The target is a bacterial DNA-binding protein, possibly a single domain of it.

Target sequence: MKPYPDIMTEEELIRYLRIPEVSKAVDFHNVIENLKRMHDLPSIHICRQPLYPLEAIVKWVEKKAELVD

Starting nanobody, numbered sequentially along the chain: QVQLVESGGGLVQAGGSLRLSCAVSGRTDDILAAGWFRQAPGKEREFVATIFWLTGRTLYADSVKGRFTISRDTAKNMVFLQMNSLKIEDTALYYCAVALPTYNVPARRARSYNYWGQGTQVTVSS

A model of the two together, with the target as the first chain:
């Protein structure tokens, strides 16, 4: 059973990436927007709403985790 | 909550082979990666190998590349480490670990892993 839908809202993405657990930011929306701008976090738009395809996000996370920090 | 149980460790002569297994149970529907780390007495825990759950892509430490192979069975929630051409310096306690999704967390770093097994001893003798 999947805990996340195939197309996620921003709130679902914040939970998926565990942003509240790893960020001290006050505004988690700004964290997501920065990831989109600076780190090519994938998104799509439907009716001017940003949405986040789960498979694209998983692949993006895997690519980021593969890099040496 | 995830629980990990390693098995397959033991004593083997240099040049020999062992296969380690890791059974992953509990809430397993959101795994980013599973990996193996090892720790020899008096040393820090060292990255060995990792496998990404969705794509199956693999990463290896340089010291084991070409000798060790990580694999996973997503239907059974199992992770394996095939260790060939074992050397005395491979002697260590081997840990299975699982990472959950987040951003900017390198898969080669132990701190990136949320759940750990208790380890299985591998001892390579001359």
């Amino acid at each position: 059973m999947k805990p996340y839908p195939d197309i996620m809202t921003e709130e679902e993405l914040i939970r998926y990436l565990r942003i509240p657990e790893v960020s001290k930011a006050v505004d988690f929306h700004n964290v997501i927007e920065n990831l989109k701008r600076m780190h090519d976090l994938p998104s799509i738009h439907i009716c001017r709403q940003p949405l986040y395809p789960l498979e694209a996000i998983v692949k993006w996370v895997e690519k980021k985790a593969e890099l040496v920090d | 909550q995830v629980q990990l149980v390693e098995s397959g460790g033991g004593l083997v002569q240099a040049g020999g082979s062992l296969r380690l297994s890791c059974a992953v149970s509990g809430r397993t529907d959101d795994i980013l990666a599973a990996g193996w780390f090892r720790q020899a007495p008096g040393k820090e825990r060292e990255f060995v190998a990792t496998i990404f759950w969705l794509t199956g892509r693999t990463l290896y430490a340089d010291s084991v590349k070409g000798r060790f192979t990580i694999s996973r069975d997503t239907a059974k929630n199992m992770v394996f480490l095939q260790m060939n051409s074992l050397k005395i310096e491979d002697t260590a306690l081997y840990y299975c670990a699982v990472a959950l999704p987040t951003y900017n967390v390198p898969a080669r770093r132990a701190r990136s892993y949320n759940y750990w097994g208790q380890g299985t001893q591998v001892t390579v003798s001359s």

All structures and binding outcomes here are computer predictions, and none has been measured in the lab.

The first mutant, D30->L/L59->R, is predicted to weaken binding. In the starting nanobody, D30 in CDR1 only grazes the target's Y4, while L59 in CDR2 rests against the target's E66. An arginine might seem a natural partner for that glutamate, but the mutant cannot be placed reliably on the target, and either change could be responsible. The starting sequence remains the working design.

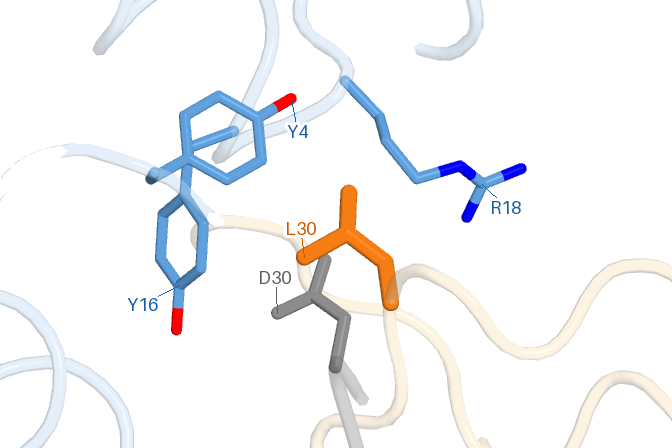
D30->L near the target's Y4, Y16 and R18, with the old side chain in gray, the new one in orange and target residues in blue. Throughout, dashed lines are the polar contacts of just the one model drawn; the text follows the consensus of the predictions, so the two can differ.

T55->N, in CDR2, is predicted to be very harmful. The threonine both hydrogen-bonds to the target's E62 and lies against it, and with asparagine no dependable complex emerges. Asparagine can also donate hydrogen bonds, so the site probably needs threonine's compact, branched shape as well as its polarity.

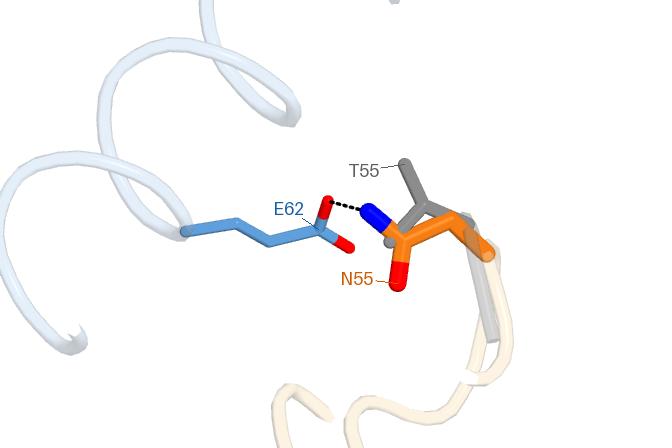
T55->N beside the target's E62.

L32->I/L54->M is predicted to strengthen binding. In CDR1, L32 touches the target's V61 and E62, and isoleucine adds V58. In CDR2, methionine keeps the leucine's contact with V58 and its backbone hydrogen bond to E62, while also reaching the target's E55 and K59. Elsewhere, the nanobody's T55 gains a backbone hydrogen bond to E62, and its Y103 meets the target's V31.

A long, flexible methionine can lie along the carbon stems of charged side chains, so fuller coverage of this helix is a plausible explanation. The two changes share the credit, and both enter the working design.

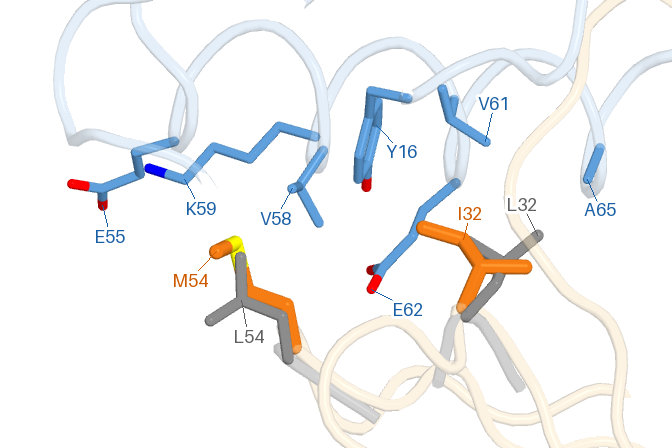
L32->I and L54->M with the target's Y16, E55, V58, K59, V61, E62 and A65.

With F52->Y, binding is predicted to weaken sharply. This CDR2 phenylalanine sits against E62, A65 and E66 on the target helix. Tyrosine adds only a hydroxyl, yet the mutant finds no convincing position on the target. The ring may fit too closely to accept an extra polar group.

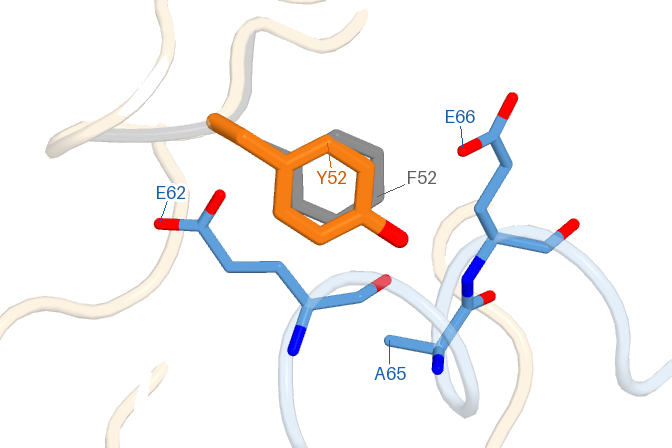
F52->Y laid onto the earlier design's pose, by the target's E62, A65 and E66.

F52->N/N104->F is predicted to be very harmful too. It removes that same ring and adds one in CDR3, where N104 merely brushes the target's V68. The resulting complex is too uncertain to read. Losing the nonpolar surface of F52 is a likely cause, though the change at 104 may contribute.

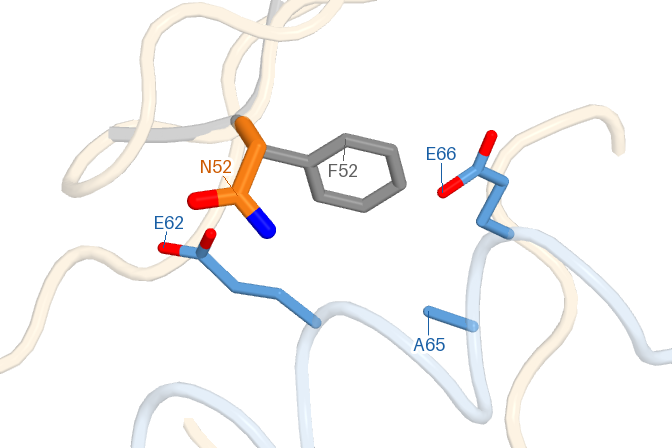
F52->N laid onto the earlier design's pose, by the target's E62, A65 and E66.

P101->Q is predicted to weaken binding greatly. The proline, in CDR3, leans on the target's Y16, and glutamine leaves no trustworthy binding mode. Proline pairs well with aromatic rings and also restricts the backbone, so the change may cost both a contact and the shape of the loop.

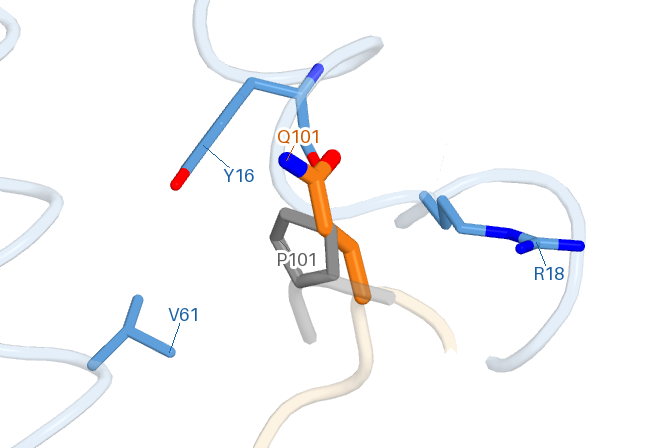
P101->Q near the target's Y16, R18 and V61.

The CDR3 pair L100->W/Y103->I is predicted to be harmful. Tryptophan at 100 touches the target's R18, just as leucine does. The bigger difference is at 103, where tyrosine nestles among the target's I19, V22, V31, L35 and W60, but isoleucine reaches only L17 and V22. It seems too short to fill this hydrophobic patch, although its effect cannot be separated from the tryptophan's.

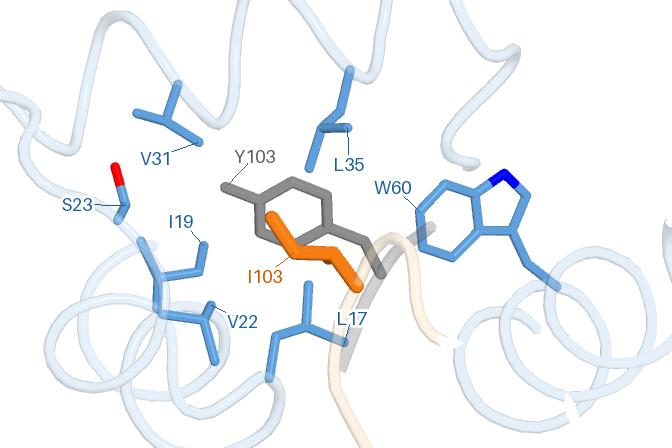
Y103->I among the target's L17, I19, V22, S23, V31, L35 and W60.

For I32->N/R57->H, the change is predicted to be very harmful, and no reliable complex forms. The isoleucine covers the target's V58, V61 and E62, while R57 in CDR2 makes a salt bridge to the target's E66. Asparagine is a poor match for valines, and histidine is shorter than arginine and mostly uncharged. Either loss could explain the result.

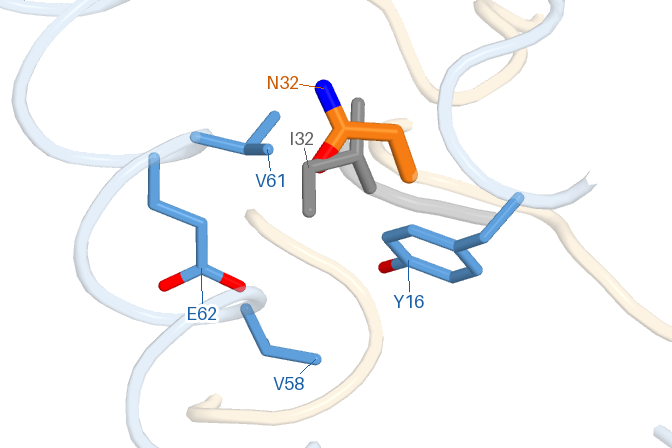
I32->N near the target's Y16, V58, V61 and E62.

D29->S is predicted to be harmless, leaving binding about the same. Aspartate and serine alike make only glancing contact with the target's P3, which suggests that the charge at this CDR1 position matters little. The working design keeps D29.

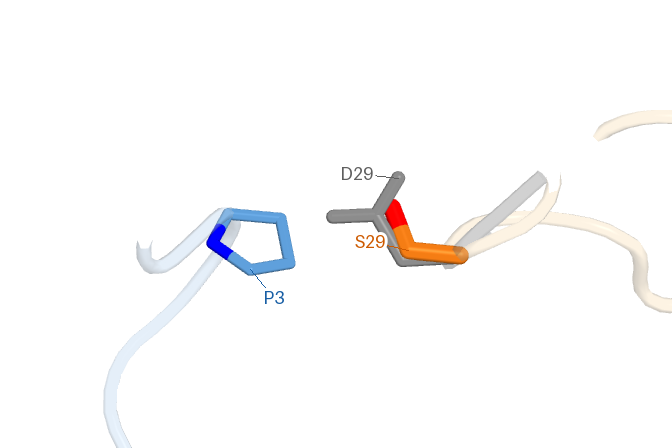
D29->S beside the target's P3.

The mutant I32->A/Y103->W is predicted to weaken binding. Alanine at 32 has no lasting contact with the target. Tryptophan at 103 keeps the target's L35 and W60 and picks up H39, but gives up I19, V22 and V31. The nanobody's M54 also loses its contacts with E55 and K59 and its backbone hydrogen bond to E62. The larger ring apparently sits differently in the patch while the hold on the helix loosens, and both may matter.

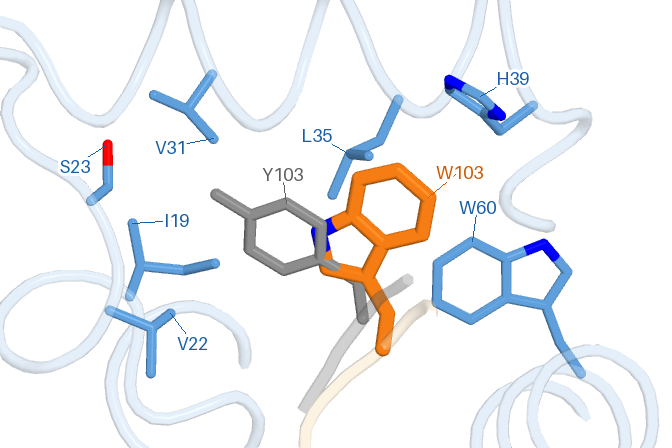
Y103->W among the target's I19, V22, S23, V31, L35, H39 and W60.

A107->Y, in CDR3, is predicted to weaken binding severely. Alanine sits close against the target's A65, and their backbones share a hydrogen bond. Tyrosine still touches A65, but that bond disappears. So do the bond from the nanobody's T102 to the backbone of L17, the contact of Y103 with I19, and that of L59 with E66.

New contacts, from T102 to the target's R18 and V22 and from D29 to its P3, do not compensate. The bulky ring probably pushes the loop out of position.

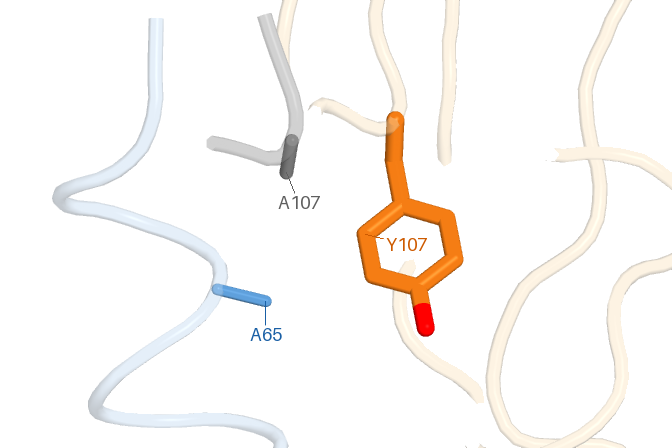
A107->Y beside the target's A65.

L59->F/L100->I is predicted to be very harmful, with no settled placement of the nanobody. The original leucines touch the target's E66 and R18, respectively. Both replacements are still hydrophobic, so shape may be the issue: phenylalanine is bulkier, and isoleucine branches closer to the backbone. The contacts cannot say which matters more.

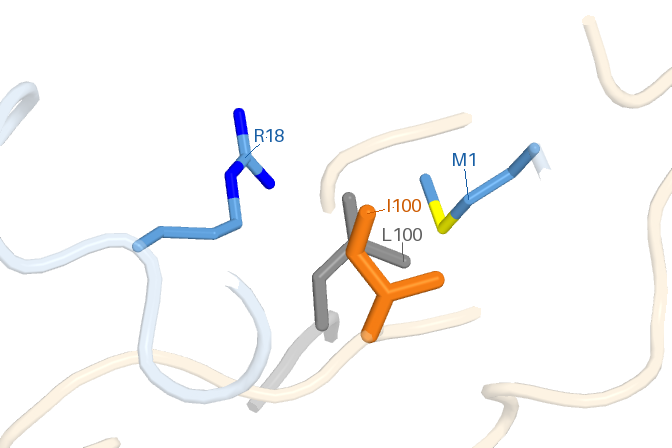
L100->I near the target's M1 and R18.

V105->L is predicted to be helpful. Valine at this CDR3 position hardly reaches the target's A65, whereas leucine, one carbon longer, settles against it. The nanobody's D29 also makes firmer contact with the target's P3. The extra length seems to close a small gap, and L105 joins the working design.

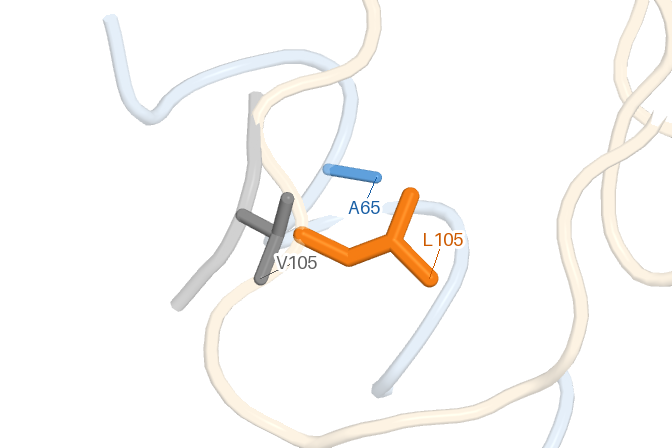
V105->L beside the target's A65.

Binding is predicted to strengthen with A34->V/N114->D. Neither residue at CDR1 position 34 makes steady contact with the target. In CDR3, N114 only skims the target's R18, but aspartate, similar in size and negatively charged, forms a salt bridge with it. The backbones of the nanobody's L100 and P101 also gain hydrogen bonds to R18, while I32 loses touch with E62.

The network around R18 is the likeliest explanation, though V34 could help indirectly. Both changes are carried into the working design.

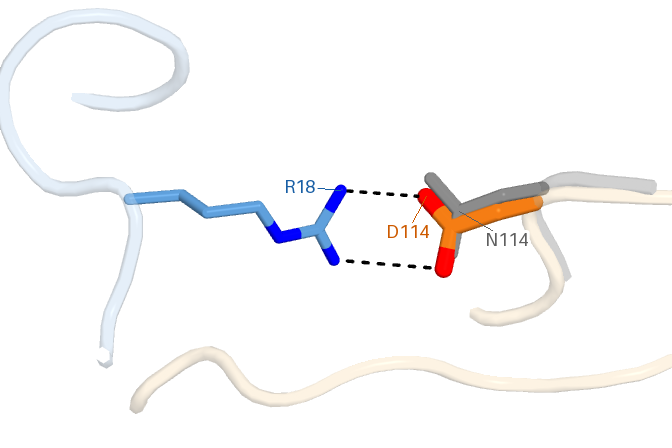
N114->D beside the target's R18.

P101->G/Y103->N is predicted to weaken binding drastically, and the mutant has no credible fit on the target. Glycine removes the proline ring that rests on the target's Y16 and makes the backbone that bonds to R18 more flexible. Asparagine puts a small polar group where tyrosine meets I19, V22, L35 and W60. The result agrees with earlier mutants at both positions, without isolating either.

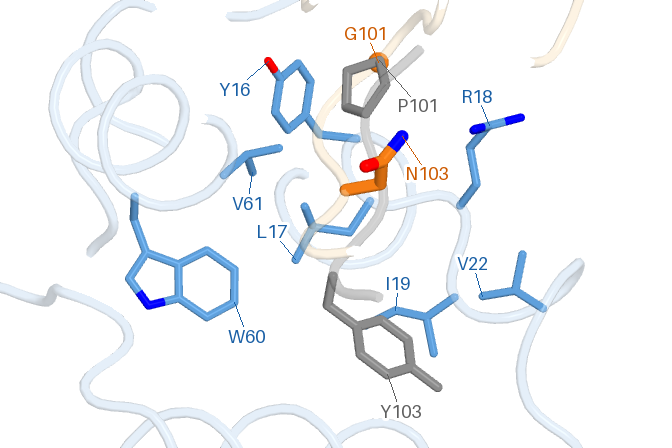
P101->G and Y103->N laid onto the earlier design's pose, with the target's Y16, L17, R18, I19, V22, W60 and V61.

I32->L/M54->L, which restores the starting leucines, is predicted to be very harmful. L32 keeps the target's V61 and regains E62. L54 retains V58 and the backbone bond to E62, but falls short of E55 and K59. The nanobody's T55 now lies against E62 but loses its own backbone bond to it. This largely mirrors the earlier gain and supports keeping I32 and M54 as a pair, so the working design stands.

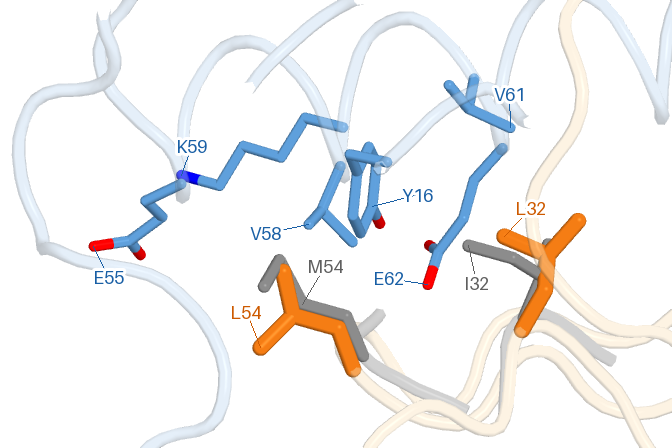
I32->L and M54->L with the target's Y16, E55, V58, K59, V61 and E62.

The best design overall carries L32->I/A34->V/L54->M/V105->L/N114->D. It is predicted to bind much more strongly than the starting nanobody, with moderate confidence in the modelled interface.

Final sequence: QVQLVESGGGLVQAGGSLRLSCAVSGRTDDIIAVGWFRQAPGKEREFVATIFWMTGRTLYADSVKGRFTISRDTAKNMVFLQMNSLKIEDTALYYCAVALPTYNLPARRARSYDYWGQGTQVTVSS

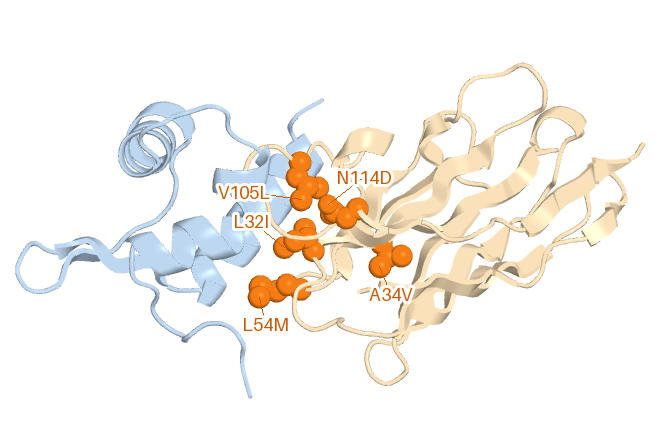
The whole final complex, with the target in pale blue, the nanobody in pale orange and side chains that differ from the start as orange spheres.

Along the target helix from E55 to E66, the predictions favor close nonpolar contact supported by well-placed polar bonds. On the nanobody, that means isoleucine at 32 paired with methionine at 54, phenylalanine at 52 and leucine at 59, with T55 bonding to the target's E62 and R57 pairing with its E66. Against the target's A65, they favor leucine at 105 and a small alanine at 107 that lets the backbones meet.

Around the target's Y16 to V22, the predictions favor proline at 101 against Y16, T102 bonded to the backbone of L17, and tyrosine at 103 in the patch formed by I19, V22, L35 and W60. The target's R18 is best met by aspartate at 114 and the backbone of positions 100 and 101. Nanobody position 29, by contrast, accepts serine as readily as aspartate.

The clearest things to avoid are a more polar residue at 52, asparagine at 55, loss of the proline at 101 and bulk at 107. Shrinking position 32 or replacing R57, L59, L100 or Y103 also looks unfavorable, though that evidence comes only from combined changes. The predicted gains come with modest adjustments that extend a contact or add a matching charge while preserving the backbone hydrogen bonds.